An antibody Fv against the toxin RatA

Our target is RatA, the ribosome-associated toxin of the bacterial RatAB toxin-antitoxin module. The site combines an acidic strand and turn, a neighbouring loop that presents a proline and a tyrosine, and residues near both ends of the chain.

Here is the target sequence: MTEIHRSAQVPYGAAQMYALVTDVASYPQFLPWCDNVEVLQESDAEVQARVSLAVGKLHQHFTTRNRLQPYDSVVMELVEGPFKHLTGFWKFQPLDAGCHVSLDMRFEFKNTLTRLALGGPFNKFANTLMDAFIQRAHDMYG

And here is the starting antibody: VH: QVQLVQSGAEVKKPGASVKVSCKAFGYTFTDYLIHWVRQAPGQGLEWVGWIFPGDGSTRYAQKFQGRVTMTRDTSISTAYMELSRLRSDDTAVYYCARLLSLRHLFFGSWGQGTMVTVSS VL: DIQMTQSPSSVSASVGDRVTIACQASQYISKALNWYQQRPGKAPQLLIYAASTLQSGVPSRFSGSGSGTDFTLTINSLQPEDFATYYCQQSGDAIFTFGGGTKLEIK

Predicted starting complex, target first:
């Protein structure tokens, strides 16, 4: 079980940061190794998406269901993919000037072969998510 | 087809309260915000707030804080907006509306409107 | 709350004229700006979303531009059906504020 815990204070509003995280169709524009996102379902309560990652010659996809609390939080759960377990939790807490954004992520691959093949690349992808979203926020809102 | 059907016109005296209903059809009611927007006669559109029917959470425009309460009944797919301590300048058509989608943040579906007249 | 300032409040024009309507946000909203047309007694109808994207079925004489805080709706070669009230609306936060409107009247 791998756990990622990241947080940051940003000068952008909680609703602005929430909108970046929930706009999964834009992920390929700024997330490293994300080459495609297919939106399967979208509402104010939920986004279900198939995310495709490409690292060198390795291509892999996984499908998540993201349960939304409008402008407050996002709970990501695995629907299908090379994981035994995958969960994520985004929280957007308003501050007087900007917001405090946090990400908690936990994952475990289905088996040893999958972990050896995908573990390094995916662990790097997961650890860079917060930085990528902060940079996207600077590009969009700064 | 998304359809929002509102309750009928109301005539109220200053100081009273009014409760307007909005019944949703053609989609899963708990999955989408319901927004409320009003328009005084001859005036512009004014956003009042939203309710998320999934859990009942709300956000109100600052102007209406303390006077507006939004609720819902998920068993009949109906949202409500209640405005208290009515004044003559609350006379308006009150609309419920829904955004098209998470990625298309514009009001794509509107109720027919409910005229609320506040007069002594 | 983000304030939306729309100008002019009214404009008189003739069929065939070009009209420009401005909208200014009190803070940065990127391209999260929509334009609506409202005819008397009717609910507003979407013309443009995301500052410049025309809604399906909207004539190409309508165009939108801008980003950040300053936005413009342009109507080229006015038609009789274009005489209505126009509203901008921001969607850059959880509060969905409107501009004050611009009434376009026949000269």
């Amino acid at each position: 079980m791998t756990e990622i815990h990241r947080s940051a204070q940003v000068p952008y509003g909680a609703a602005q940061m929430y909108a970046l995280v929930t706009d999964v169709a834009s992920y390929p524009q700024f997330l490293p190794w994300c080459d495609n996102v297919e939106v399967l379902q979208e509402s104010d309560a939920e986004v279900q998406a198939r995310v495709s990652l490409a690292v060198g010659k390795l291509h892999q996809h996984f499908t998540t269901r993201n349960r939304l609390q409008p402008y407050d939080s996002v709970v990501m759960e695995l629907v299908e993919g090379p994981f035994k377990h995958l969960t994520g939790f985004w929280k957007f807490q308003p501050l007087d000037a900007g917001c405090h954004v946090s990400l908690d992520m936990r994952f475990e691959f289905k088996n040893t072969l999958t972990r050896l093949a995908l573990g390094g690349p995916f662990n790097k992808f997961a650890n860079t998510l917060m930085d990528a979203f902060i940079q996207r926020a600077h590009d969009m809102y700064g | 087809q998304v359809q929002l059907v509102q309750s009928g016109a109301e005539v109220k005296k200053p100081g009273a309260s009014v409760k307007v209903s909005c019944k949703a059809f053609g989609y899963t009611f708990t999955d989408y915000l319901i927004h409320w927007v009003r328009q005084a006669p001859g005036q512009g559109l004014e956003w009042v707030g939203w309710i998320f029917p999934g859990d009942g959470s709300t956000r109100y425009a600052q102007k209406f804080q303390g006077r507006v309460t939004m609720t819902r009944d998920t068993s009949i797919s109906t949202a409500y907006m209640e405005l208290s301590r009515l004044r003559s300048d609350d006379t308006a058509v009150y609309y419920c509306a829904r955004l098209l989608s998470l990625r298309h943040l514009f009001f794509g579906s509107w109720g027919q409107g409910t005229m609320v007249t506040v007069s002594s | 709350d983000i304030q939306m300032t729309q100008s002019p409040s009214s404009v008189s024009a003739s069929v065939g004229d070009r009209v420009t309507i401005a909208c200014q946000a009190s803070q940065y909203i990127s391209k999260a700006l929509n334009w609506y047309q409202q005819r008397p007694g009717k609910a507003p109808q979407l013309l443009i979303y995301a500052a410049s994207t025309l809604q399906s079925g909207v004539p190409s004489r309508f165009s939108g531009s801008g980003s950040g805080t300053d936005f413009t709706l342009t109507i080229n070669s006015l038609q009789p059906e274009d005489f209505a009230t126009y509203y901008c609306q921001q969607s850059g936060d959880a509060i969905f504020t409107f501009g004050g409107g611009t009434k376009l009247e026949i000269k």

I mark antibody residues HC or LC, for heavy or light chain, numbered sequentially along each chain. Unmarked residues belong to RatA. Every structure and outcome here is a computed view of the interface, not a laboratory measurement.

At the start, HC Leu33 and HC Phe52 lie against RatA's Asp44 and Pro70, HC Trp50 and LC Ala94 meet Tyr71, and HC Arg103 forms a salt bridge with Glu42. Each design is built on the best so far, which I call the template.

We begin in CDR-H2 with HC Phe52Leu, which I'd call neutral for predicted binding. The ring touches Asp44, Ala45 and Pro70, while leucine keeps only the last two. Elsewhere, HC Arg103 gains a salt bridge to Asp23 and LC Gln27 a hydrogen bond to the Asp96 backbone, but HC Asp31 loses its backbone bond to Ala45. These changes may cancel, and the template stays.

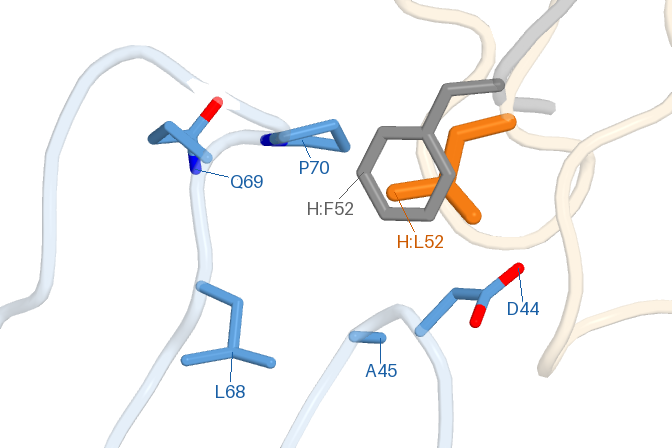
HC Phe52Leu, with the old side chain gray, the new one orange, and RatA residues including Asp44, Ala45 and Pro70 blue. Dashes in these pictures mark polar contacts in a single prediction; the text follows the consensus of the predictions, so the two can differ.

The next design pairs HC Leu33His with HC Phe52Leu. Taken together, they appear to strongly disfavor binding in the prediction. No reliable pose emerges, so we have no new contacts to read. Since HC Phe52Leu alone is neutral, suspicion falls on the polar histidine, which may fit poorly where leucine rests on Asp44 and Pro70.

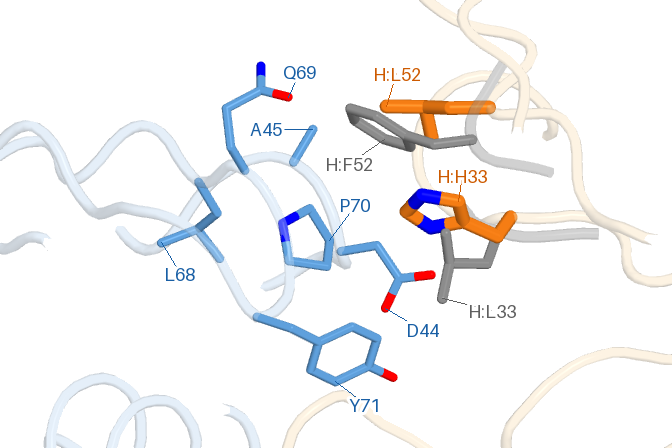
HC Leu33His and HC Phe52Leu near RatA's Asp44, Ala45, Pro70 and Tyr71.

In the modelled complex, the CDR-H3 variant HC Ser101His binds less favorably than the template. Serine only grazes Glu42, and histidine finds no lasting contact. Nearby, HC Arg103 gains the Asp23 salt bridge but loses its packing against Glu42, so the bulkier residue may disturb the loop.

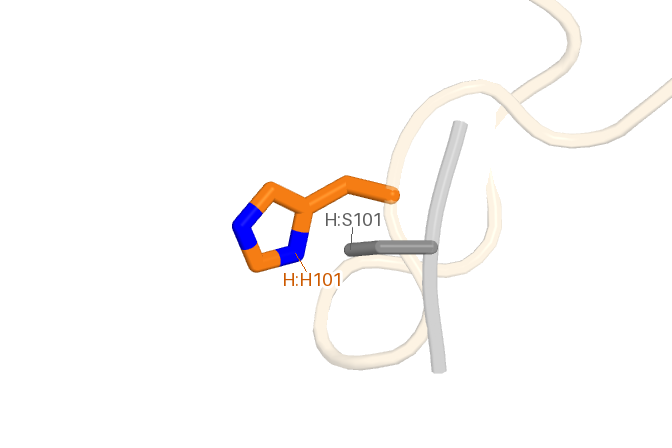
HC Ser101His, with the old binder laid onto the new pose and no RatA residue close enough to draw.

As for HC Phe52Val, it is predicted to bind more loosely. Valine keeps only Pro70 of the ring's three partners. The gains seen with leucine recur, but HC Asp31, HC Tyr32 and HC Arg103 each lose a contact. This short, branched side chain probably lacks the reach needed here, and we keep the starting antibody.

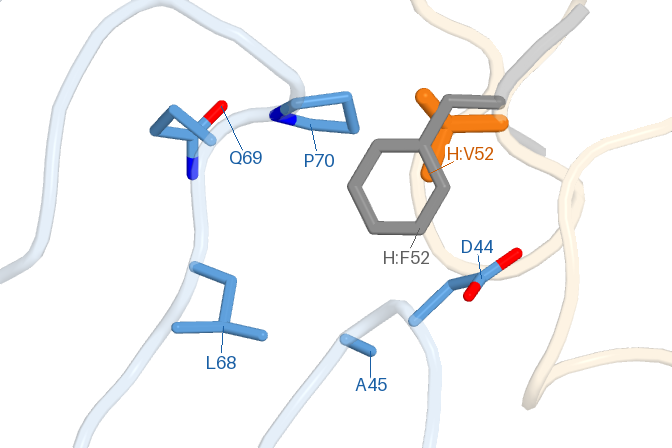
HC Phe52Val beside RatA's Asp44, Ala45 and Pro70.

Now we combine HC Thr30Leu and LC Ala94Gly, and I'd call the pair a predicted winner. HC position 30 makes no stable contact before or after. At LC position 94, removing the methyl group trades packing on Tyr71 for a faint touch on Ala15 and Tyr71. The Asp23 salt bridge appears again, but it also appears in losing designs. The contacts don't explain the gain, and neither mutation can take sole credit. Both enter the template.

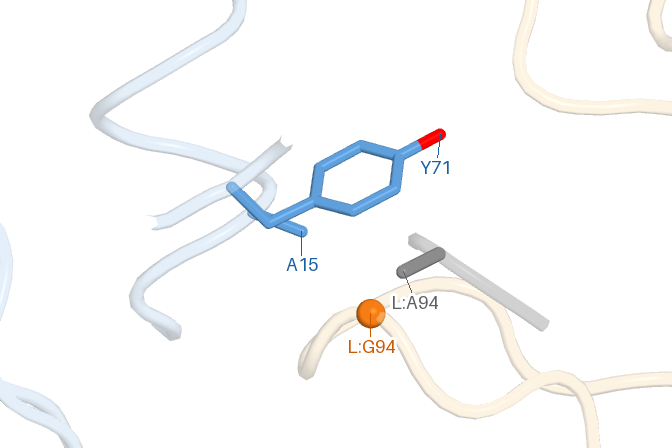
LC Ala94Gly with RatA's Ala15 and Tyr71.

Taken on its own in this new template, HC Phe52Leu is predicted to favor binding. This time leucine retains Asp44, Ala45 and Pro70. HC Asp31 slips off Ala45, but HC Leu105 settles against Ala15, and LC Gln27 and LC Gly92 hydrogen-bond to the backbones of Asp96 and Ala14, respectively. Perhaps the earlier pair lets the antibody seat differently around the smaller side chain, so a mutation's value depends on its background. We carry this one forward.

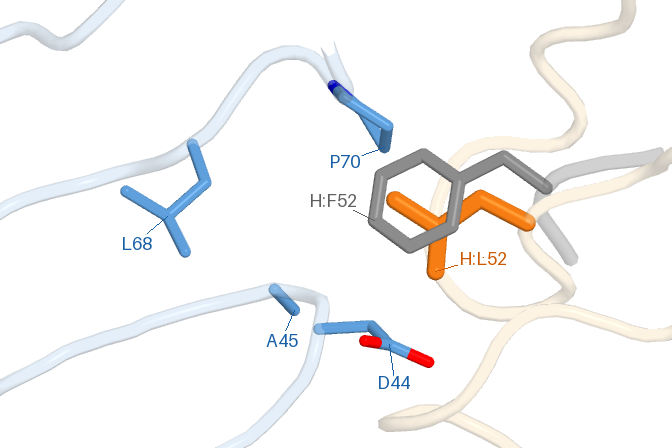
HC Phe52Leu among RatA's Asp44, Ala45, Leu68 and Pro70.

Modelled with RatA, the HC Leu102Pro variant binds about as favorably as the template. Leucine contacts Glu42, Ser43, Asp44 and Leu68, and proline keeps the first two. A stiffer CDR-H3 might offset the lost packing, or that packing may matter little. Leucine stays.

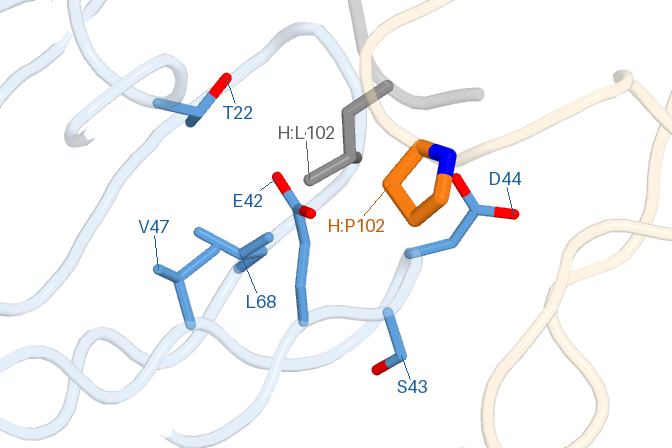
HC Leu102Pro near RatA's Glu42, Ser43, Asp44 and Leu68.

Turning to CDR-L1, LC Ser30Lys is expected to bind far more loosely. Serine sits against Tyr12 and hydrogen-bonds to Gln16. Lysine keeps Tyr12 and reaches Gly142, but the Gln16 bond goes, as does the bond from LC Gln27 to Asp96, leaving only packing there. Extra reach seems a poor substitute for a small, well-placed hydroxyl.

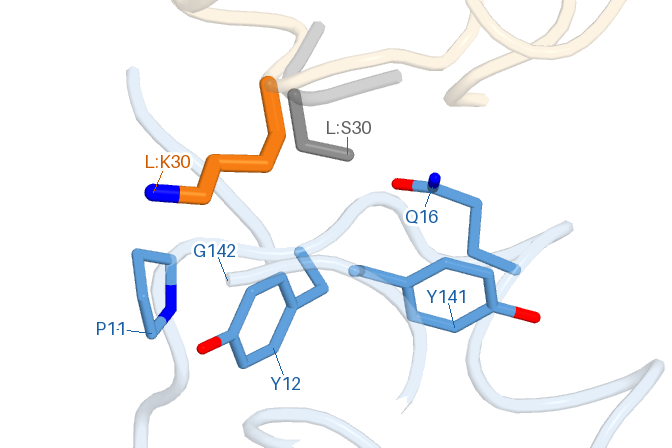
LC Ser30Lys with RatA's Tyr12, Gln16 and Gly142.

At the base of CDR-H3, I'd call HC Leu99Arg a winner for predicted binding. Leucine hardly reaches Tyr71, whereas arginine hydrogen-bonds to it and forms a salt bridge with Asp44. A long, positively charged side chain suits an acid and a tyrosine lying close together, and this likely outweighs HC Trp50 losing its contact with Tyr71. The arginine joins the template.

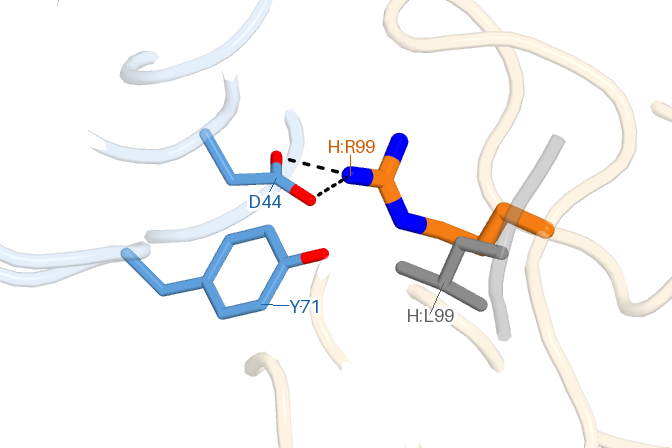
HC Leu99Arg with RatA's Asp44 and Tyr71.

By itself, HC Asp31Phe in CDR-H1 appears neutral for computed binding. Both residues lean on Ser43 and make a backbone-to-backbone hydrogen bond with Asp44. That bond needs no particular side chain, which may explain the tolerance. The template is unchanged.

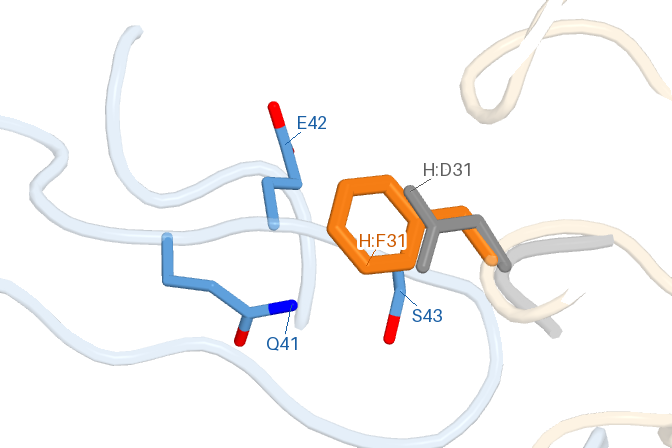
HC Asp31Phe beside RatA's Gln41, Glu42 and Ser43.

In the predicted complex, LC Lys31Leu binds about as well as the template. Lysine's hydrogen bond to the Gly142 backbone gives way to leucine packing against Tyr141, and LC Ser30 picks up a bond to the Tyr141 backbone. It looks like an even trade, and we keep lysine.

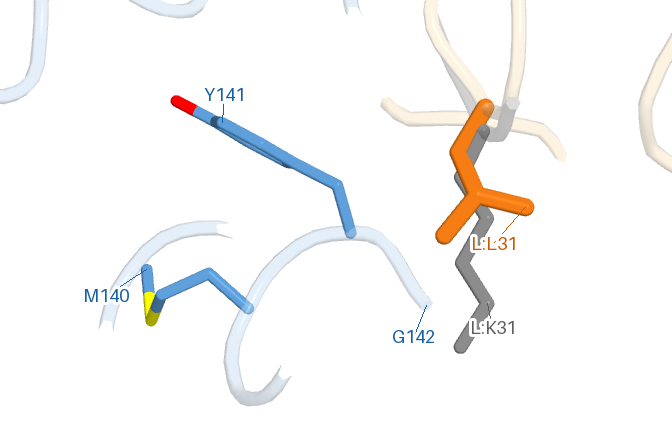
LC Lys31Leu near RatA's Met140, Tyr141 and Gly142.

With HC Leu33Phe and LC Ser91Leu together, predicted binding is much looser. In the template, HC Leu33 nestles against Asp44, Pro70 and Tyr71, while LC Ser91 just brushes Ala15. The variant cannot be placed on RatA with confidence. Both mutations add bulk, so crowding is plausible, but we can't say which is responsible.

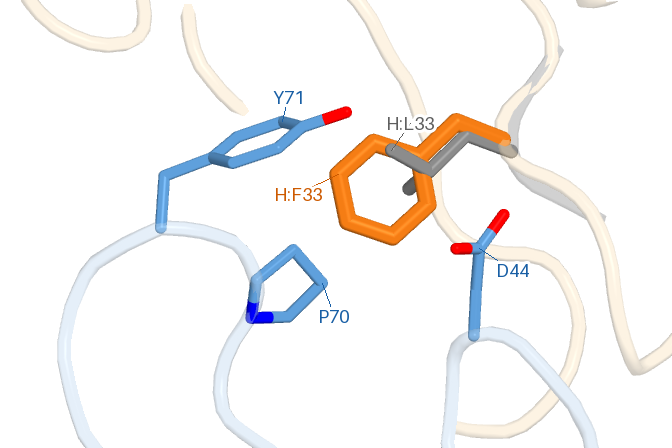
HC Leu33Phe, with the variant laid onto the earlier design's pose, beside RatA's Asp44, Pro70 and Tyr71.

Next comes HC Asp31Asn, which I'd call neutral for modelled binding. Asparagine removes the charge while preserving the Ser43 contact and the backbone bond to Asp44. Even beside this acidic stretch, the aspartate's negative charge seems to cost little, and it stays.

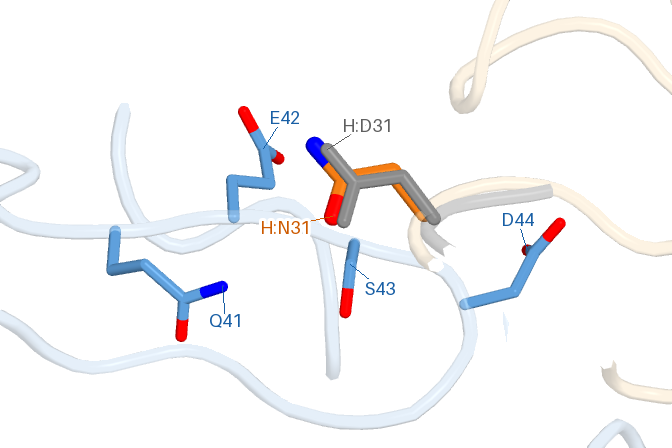
HC Asp31Asn alongside RatA's Gln41 through Asp44.

Taken as a pair, LC Gly94Trp and LC Phe96Leu in CDR-L3 are predicted to disfavor binding heavily. Tryptophan rests on Tyr71, which glycine only skims, but leucine loses phenylalanine's contact with that same residue. Although some starting contacts return, HC Leu33 loses Tyr71, HC Leu52 loses Asp44, and HC Leu105 loses Ala15. Redistributing bulk may shift how both chains sit, though the two effects can't be separated.

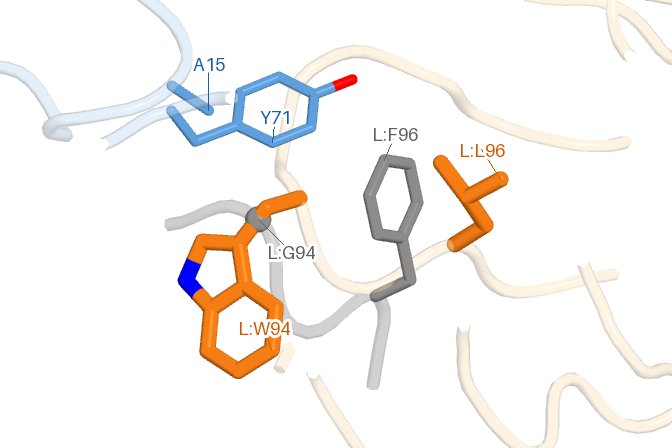
LC Gly94Trp and LC Phe96Leu with RatA's Ala15 and Tyr71.

In the computed complex, the design carrying HC Trp50Tyr and HC Leu52Pro binds far less favorably than the template. Tryptophan's contact with Pro70 is replaced by a tyrosine hydrogen bond to Asp44, proline holds none of leucine's three partners, and the antibody adopts a different pose. Proline may distort CDR-H2, but either mutation could contribute.

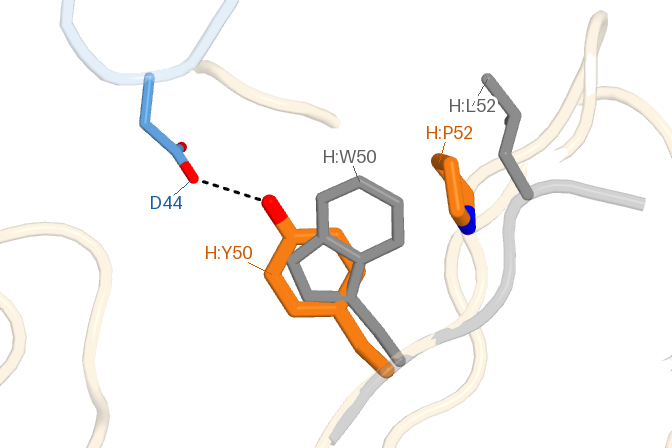
HC Trp50Tyr and HC Leu52Pro near RatA's Asp44, with the old binder laid onto the new pose.

As for HC Asp31Tyr, it is predicted to bind much like the template. The Ser43 contact and the Asp44 backbone bond persist, and the ring finds no new partner. As with phenylalanine and asparagine, the backbone seems to do the work, and aspartate remains.

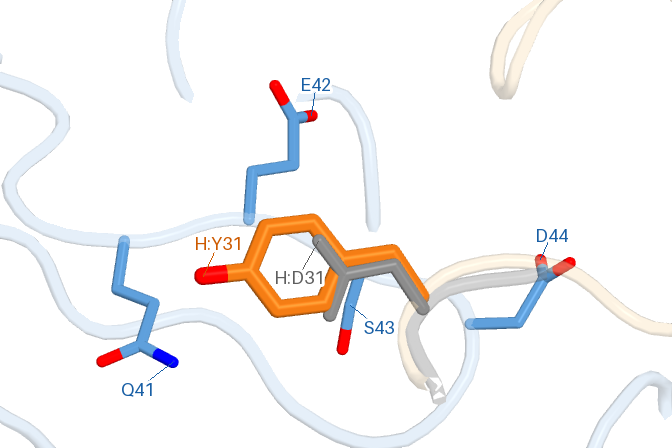
HC Asp31Tyr alongside RatA's Gln41 through Asp44.

The best design overall therefore carries HC Thr30Leu, HC Phe52Leu, HC Leu99Arg and LC Ala94Gly. It is predicted to bind far better than the starting antibody, and its interface is modelled with confidence.

Here is its sequence: VH: QVQLVQSGAEVKKPGASVKVSCKAFGYTFLDYLIHWVRQAPGQGLEWVGWILPGDGSTRYAQKFQGRVTMTRDTSISTAYMELSRLRSDDTAVYYCARRLSLRHLFFGSWGQGTMVTVSS VL: DIQMTQSPSSVSASVGDRVTIACQASQYISKALNWYQQRPGKAPQLLIYAASTLQSGVPSRFSGSGSGTDFTLTINSLQPEDFATYYCQQSGDGIFTFGGGTKLEIK

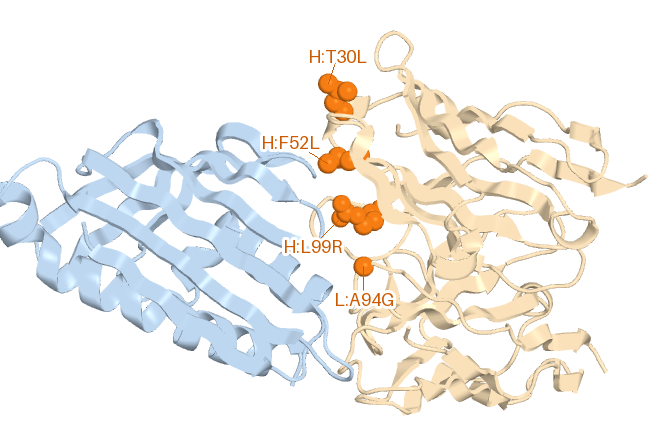
The whole final complex, with RatA pale blue, the antibody pale orange, and side chains that differ from the start as orange spheres.

So what does RatA want from a binder? The predictions favor arginines facing its acids: HC Arg99 for Asp44, with a hydrogen bond to Tyr71, and HC Arg103 for Asp23 and Glu42. Around Asp44 and Pro70 they favor medium-sized hydrophobic side chains, namely HC Leu33 and, once HC Leu30 and LC Gly94 are present, HC Leu52. HC Trp50, HC Leu105 and LC Phe96 complete the packing over Pro70, Ala15 and Tyr71. The light chain adds hydrogen bonds, notably from the small LC Ser30 to Gln16 and from the LC Gly92 backbone to Ala14 and Ala15.

There is room for variation at HC positions 31 and 102 and LC position 31. The predictions argue against valine at HC 52, histidine at HC 101 and lysine at LC 30. With less certainty about individual blame, they also warn against replacing HC Leu33 with a ring, changing HC 50 and 52 to tyrosine and proline, or rearranging the bulk of CDR-L3 around Tyr71.